The target is a bacterial DUF433 domain-containing protein.

Target sequence: MRSAVVKIDPDILGGTPCFADTRVPVKTLFDYLEGGDNLDTFLDEFPSVKREQAVALLEESRQALLAA

Starting antibody Fv, with each chain numbered sequentially: VH: QVQLVQSGSEVKKPGASVTVSCKASGYTFTDLNIHWVRQAPGQGLEWIGWIRPNDGRTNYGQKFEDRVSMTRETSISTAYMELRSLRSDDTAVYYCLTTDPGYRRTFIYWGQGTLVTVSS VL: DIQMTQSPSTLSASVGDRVTITCRASQTIEINLAWYQQKPGKAPNILIYKASNLYNGVPARFSGGGSGTEFTLTISGLQPDDFATYYCQQGRVRSPTFGQGTKVEIK

A model of the two together, with the target as the first chain:
Amino acid sequence: MRSAVVKIDPDILGGTPCFADTRVPVKTLFDYLEGGDNLDTFLDEFPSVKREQAVALLEESRQALLAA
Amino acid sequence: QVQLVQSGSEVKKPGASVTVSCKASGYTFTDLNIHWVRQAPGQGLEWIGWIRPNDGRTNYGQKFEDRVSMTRETSISTAYMELRSLRSDDTAVYYCLTTDPGYRRTFIYWGQGTLVTVSS
Amino acid sequence: DIQMTQSPSTLSASVGDRVTITCRASQTIEINLAWYQQKPGKAPNILIYKASNLYNGVPARFSGGGSGTEFTLTISGLQPDDFATYYCQQGRVRSPTFGQGTKVEIK
């Protein structure tokens, strides 16, 4: 399934899945949430990531889980 | 190749203000927040706050909220920290620093430090 | 704020020794701990992130352990270049905090 907000580029962090047009791994959002930070805190600390990208990632994850 | 280069040391009298600059290179300046910490002589490290370079929003440590201002000039990839109403216990080495996107609040890249001495 | 307490404050050891520095957090920080080395007149350098991961280029004699509230930095086979002060730092919350430091003296 193609993601509009996740980009895999072998020249960016060795192909680590990142938010499109950034060098921020999508895993980093989950690390922050799991670590007890909220979305606003994550966005404050990673200025290259837009709120709509982070919300879209969460929605894609929800849809993927519910489709199983 | 990320590099943070700070302005030179300063000597100030109590009650004055100081501004320390931090010029970044080796990455896209607006991608990462610039943090500031300080270290008093013979003491540990103390976090002061950060600035978002893309929009100038800041987050200050509670101890510093009333006296610190952080700004930046994106056209020259430079962040600034101003500390006002200086006291002798503000004597410290001030560092700018940043993270890497793959690390949660881990300070990877450090400037060389700027000694600020506050004495009468 | 989450207080970070290091012990010992100063440690004297010989080249080749195994030394252990401890860091205790006032509340759980899970694995959100970094270790830094600072040599006189220089900025700190990252050694360990996420409690146990060695930063690229750091010698293998450095290792980190622990989780929750208790953490260790171990230097196996102390070298003359390891004379420095070591700091732990929590990144669990928005206001990161540092331990007070441990000075390692080599003799």

All structures and binding outcomes here are computed predictions, untested by experiment.

## Round 1

What is the net effect on binding of heavy R105Y with light R94Y?

Result: A predicted loss. In the parent, the best design so far, heavy R105 in CDR-H3 rests against target Y32 and forms salt bridges with D37 and E45. Light R94 in CDR-L3 meets target T41 and pairs with D44. The variant cannot be placed reliably. Losing positive charge opposite these acids is a likely cause, though neither replacement is tested alone.

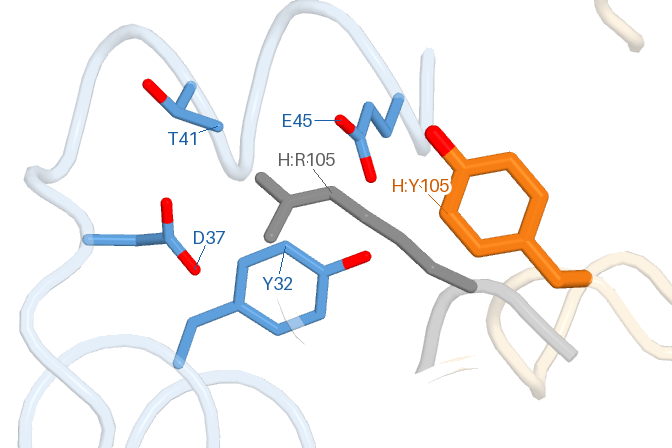
Heavy R105Y near target Y32, D37, T41 and E45, with the old side chain gray, the new one orange and target residues blue. In every panel, a dashed line is a polar contact in that particular model; some don't hold up in repeat predictions, and the text doesn't count them.

## Round 2

Does heavy N33R reduce binding?

Result: No, predicted binding holds. This CDR-H1 position trades a hydrogen bond to the target D44 backbone for a salt bridge with its side chain, still touching E45. Contacts come and go elsewhere, and the changes seem to cancel. The parent stays.

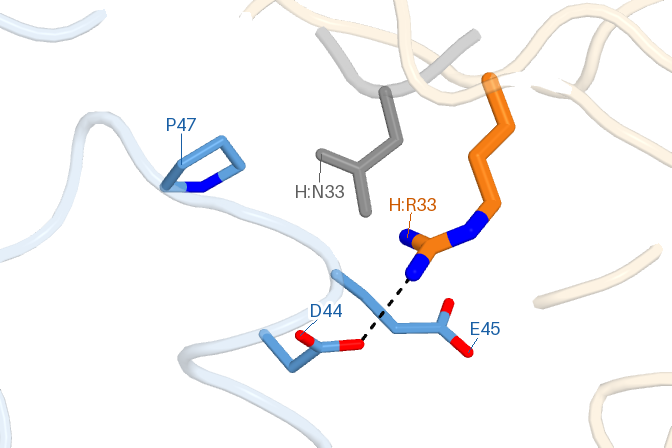
Heavy N33R near target D44, E45 and P47.

## Round 3

If heavy R104G and light R92G were the only differences from the parent, would binding remain the same?

Result: No, it is expected to decrease. Both arginines hydrogen-bond to the target G35 backbone, and heavy R104 also reaches target Y32 and D37. With glycines, no dependable pose emerges. Lost side chains or looser CDR3 loops could be responsible, and the blame cannot be divided.

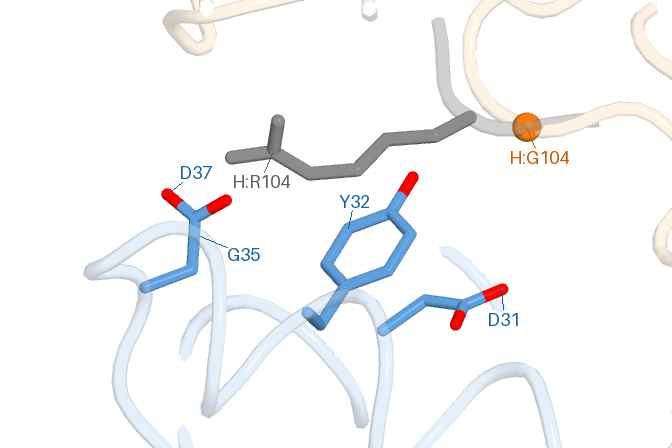
Heavy R104G near target D31, Y32, G35 and D37.

## Round 4

Does heavy L32T with light R92I/R94Y strengthen the hold on the target?

Result: No, modelled binding gets weaker. Heavy L32 only grazes target P47, whereas the light arginines bond to target G35 and D44. Isoleucine and tyrosine lack their charge, which may explain why the pose becomes uncertain, but heavy L32T could contribute too.

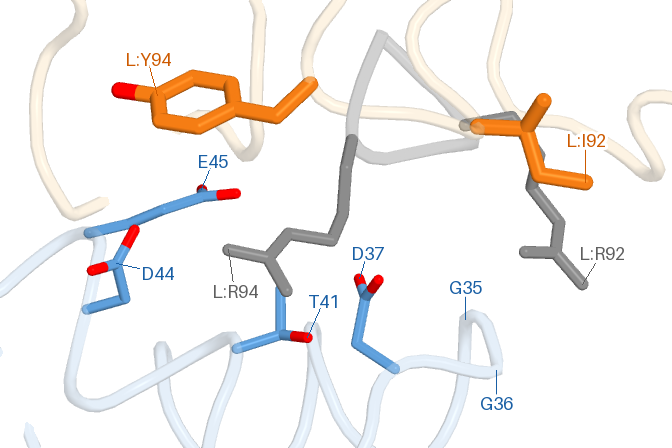
Light R92I/R94Y near target G35, D37, T41, D44 and E45.

## Round 5

How would you describe the impact of heavy R52F?

Result: Negligible, the prediction suggests. In CDR-H2, the arginine hydrogen-bonds to the backbone of target L43 and D44 and lies against P47. Phenylalanine keeps only the P47 contact. Meanwhile heavy R57 gains a bond to the target D44 backbone and heavy D31 pairs with target R23, perhaps compensating. The parent is unchanged.

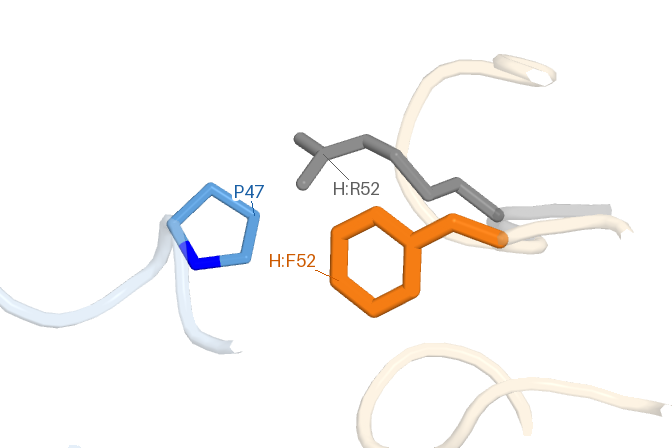
Heavy R52F beside target P47, with the old binder laid onto the new pose.

## Round 6

Does heavy I108D improve binding, or is it a liability?

Result: It improves predicted binding and joins the parent. Neither residue at this CDR-H3 position makes steady contact with the target, so the effect is probably indirect. Heavy R52 gains a salt bridge with target D44, heavy L32 and N54 settle against target F46 and P47, and light K50 no longer crowds the like-charged target K27. These shifts may outweigh the hydrogen bonds lost from heavy N33 to target D44 and heavy R52 to target L43.

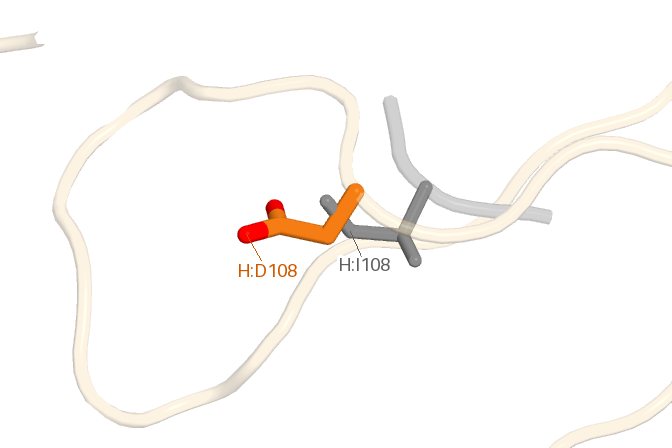
Heavy I108D, with no target residue close enough to draw.

## Round 7

What is the net effect of altering the parent with heavy T30N/R105I and light E30F?

Result: A large predicted loss, with no trustworthy pose. Heavy T30 and light E30 merely brush target P47 and G35, respectively. Heavy R105I is the main suspect, since isoleucine cannot maintain the salt bridges to target D37 and E45, although the other replacements cannot be cleared.

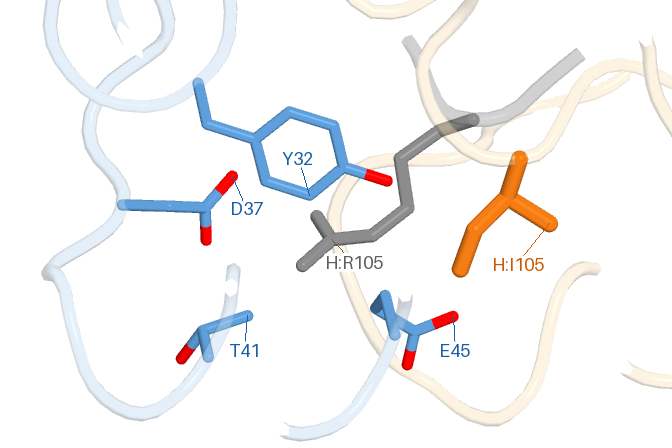
Heavy R105I near target Y32, D37, T41 and E45.

## Round 8

Does heavy D31H/R104S reduce binding?

Result: No, computed binding increases, and both replacements are carried forward. Heavy H31 rests against target S48, which the aspartate only skimmed. Heavy S104 keeps contact with target Y32 but gives up the arginine's contacts with target D31, G35 and D37. Heavy N33 regains its bond to the target D44 backbone and heavy W50 meets D44, while some of round 6's new contacts fade. A smaller side chain at 104, or one less acid facing an acidic surface, may let the binder seat better.

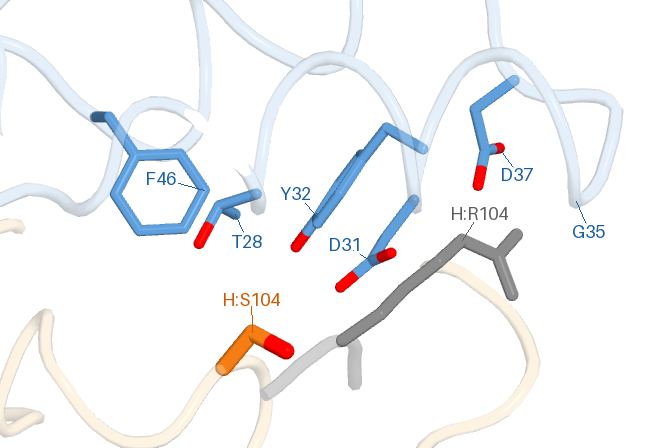
Heavy R104S near target T28, D31, Y32, G35, D37 and F46.

## Round 9

If heavy R105K were the only difference, would binding remain the same?

Result: No, it is predicted to decrease. Lysine still touches target Y32 and pairs with D37, but loses the salt bridge to E45 and a hydrogen bond to Y32. Light R92 also lets go of target G35. Charge alone appears insufficient: arginine's broad guanidinium group can engage more partners at once.

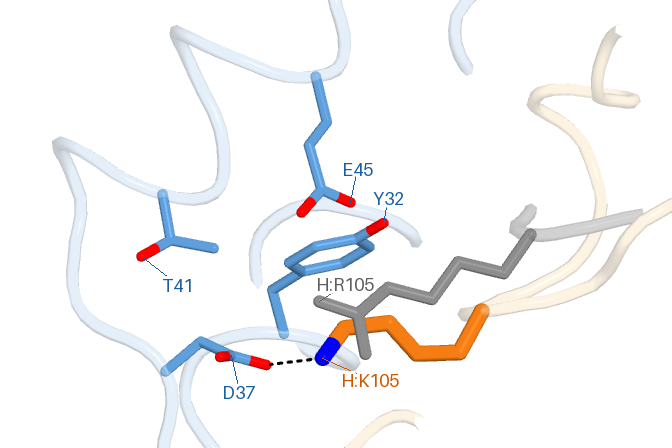
Heavy R105K near target Y32, D37, T41 and E45.

## Round 10

Does heavy D100E strengthen the hold on the target?

Result: No, modelled binding stays roughly where it was. The CDR-H3 aspartate has no stable partner on the target, while the longer glutamate reaches a salt bridge with target R23. The cost of shedding water and fixing a flexible side chain may offset that attraction. The parent keeps D100.

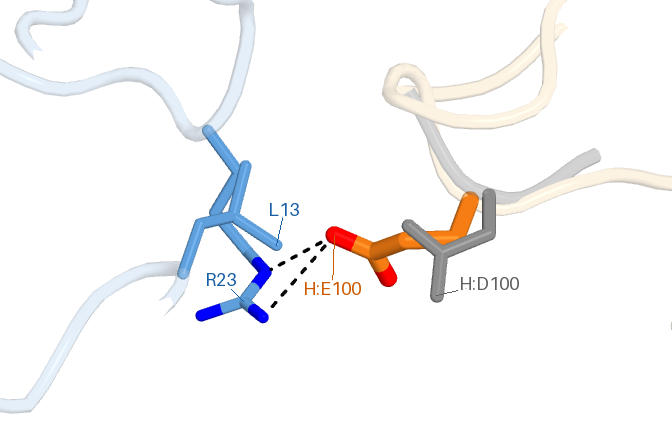
Heavy D100E near target L13 and R23.

## Round 11

How would you describe the impact of heavy N33Y?

Result: Strongly negative, according to the prediction. Asparagine bonds to the target D44 backbone and sits against P47, while the tyrosine variant finds no convincing pose. Since flexible arginine was tolerated in an earlier parent, the trouble may be the rigid ring more than size alone.

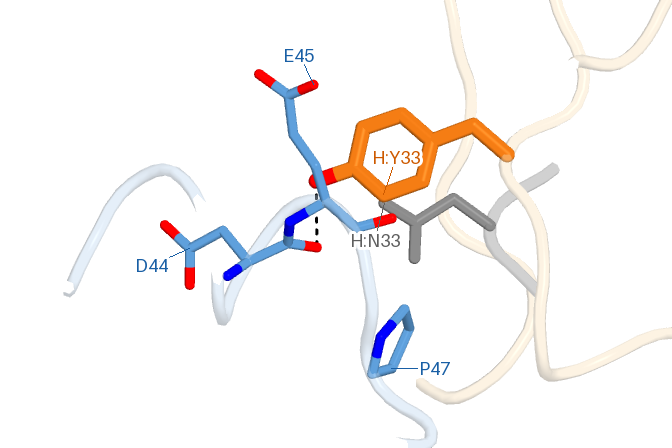
Heavy N33Y near target D44, E45 and P47.

## Round 12

Does heavy H31Q improve binding, or is it a liability?

Result: It is a predicted liability. Histidine and glutamine both lie against target S48, so the contacts do not explain the difference. Histidine stays.

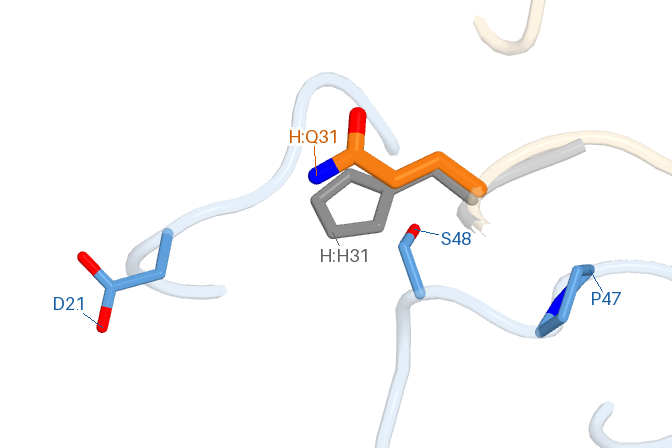
Heavy H31Q near target D21, P47 and S48.

## Round 13

What is the net effect of heavy D100E/G102T with light E30D?

Result: A predicted gain, and this variant becomes the parent. Heavy E100 again pairs with target R23. Heavy T102 fits against target L13 and P25, which glycine scarcely reached, and heavy S104 gains contact with target F46. Light position 30 has no steady target contact before or after. Because D100E alone was neutral, threonine's added nonpolar contact is the likeliest explanation, though it is not tested separately.

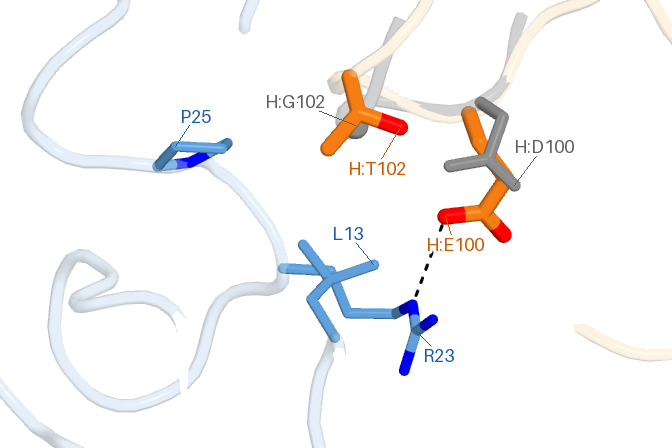
Heavy D100E/G102T near target L13, R23 and P25.

## Round 14

Does heavy N54S/S104R reduce binding?

Result: Yes, predicted binding falls sharply. Heavy position 54 only brushes target P47 either way. Heavy R104 recovers its contacts with target D31, Y32 and G35 and its salt bridge to D37, but position 104 leaves target F46 and heavy T102 leaves target L13. The long side chain may push CDR-H3 out of a better fit, consistent with round 8, although N54S could share responsibility.

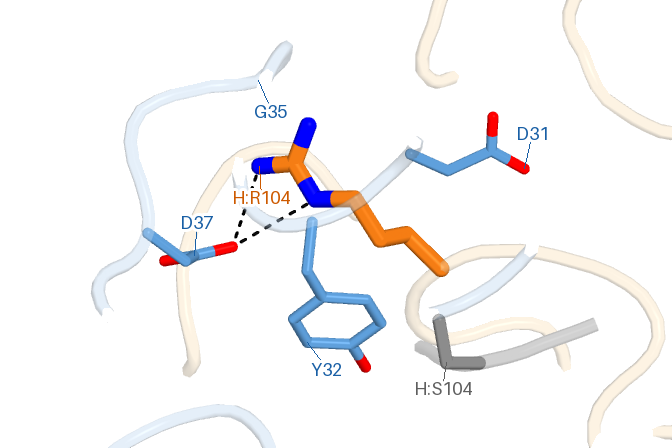
Heavy S104R near target D31, Y32, G35 and D37, with the old binder laid onto the new pose.

## Round 15

If heavy L32N/R57Y were the only change, would binding remain the same?

Result: No, a large decrease is expected. Heavy position 32 stays at the fringe of target P47. In CDR-H2, heavy Y57 makes only glancing contact with target D44, where arginine formed a salt bridge. Heavy R52 picks up a salt bridge to D44 but loses its bonds to the target backbone. This disruption probably matters, though L32N might also disturb CDR-H1.

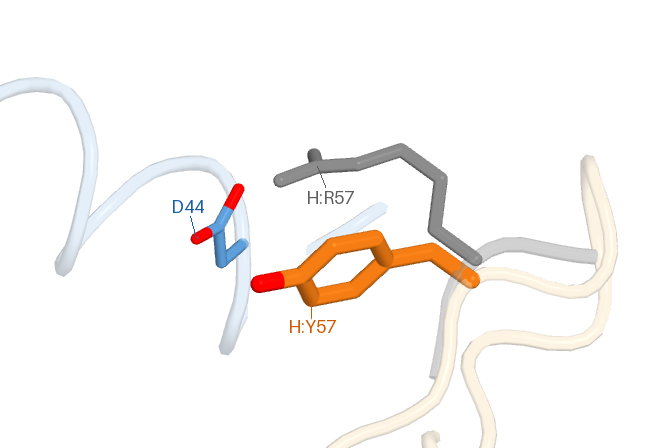
Heavy R57Y beside target D44.

## What the predictions favor

The best design comes from round 13 and carries heavy D31H/D100E/G102T/R104S/I108D and light E30D. Its predicted binding is far better than the starting design's, with moderate confidence in the modelled interface.

Final sequence: VH: QVQLVQSGSEVKKPGASVTVSCKASGYTFTHLNIHWVRQAPGQGLEWIGWIRPNDGRTNYGQKFEDRVSMTRETSISTAYMELRSLRSDDTAVYYCLTTEPTYSRTFDYWGQGTLVTVSS VL: DIQMTQSPSTLSASVGDRVTITCRASQTIDINLAWYQQKPGKAPNILIYKASNLYNGVPARFSGGGSGTEFTLTISGLQPDDFATYYCQQGRVRSPTFGQGTKVEIK

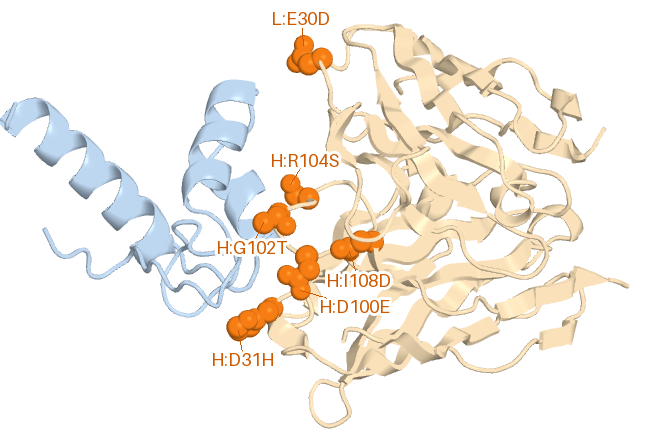
The final complex, with the target pale blue, the binder pale orange and side chains that differ from the start as orange spheres.

The predictions favor arginines facing the target's acids: heavy R105 at D37 and E45, heavy R57 at D44, and light R94 at D44 and E45. The evidence is clearest for heavy R105, where even lysine falls short. Around them, heavy N33 and light R92 bond to the target backbone and heavy W50 lies against target D44. Heavy position 52, beside target P47, accepted either arginine or phenylalanine.

The models also favor compact CDR-H3 side chains on the target's nonpolar residues: heavy P101 against V24 and F46, heavy T102 against L13 and P25, and heavy S104 against F46. Histidine suits heavy position 31 beside target S48, and aspartate at heavy 108 appears to help indirectly.

They argue against tyrosine at heavy 33, glutamine at heavy 31, removing the arginines that face D44 and E45, and probably a return to arginine at heavy 104. An added salt bridge is not reason enough to keep a replacement, since those made at heavy 33, 100 and 104 did not in themselves bring a predicted gain.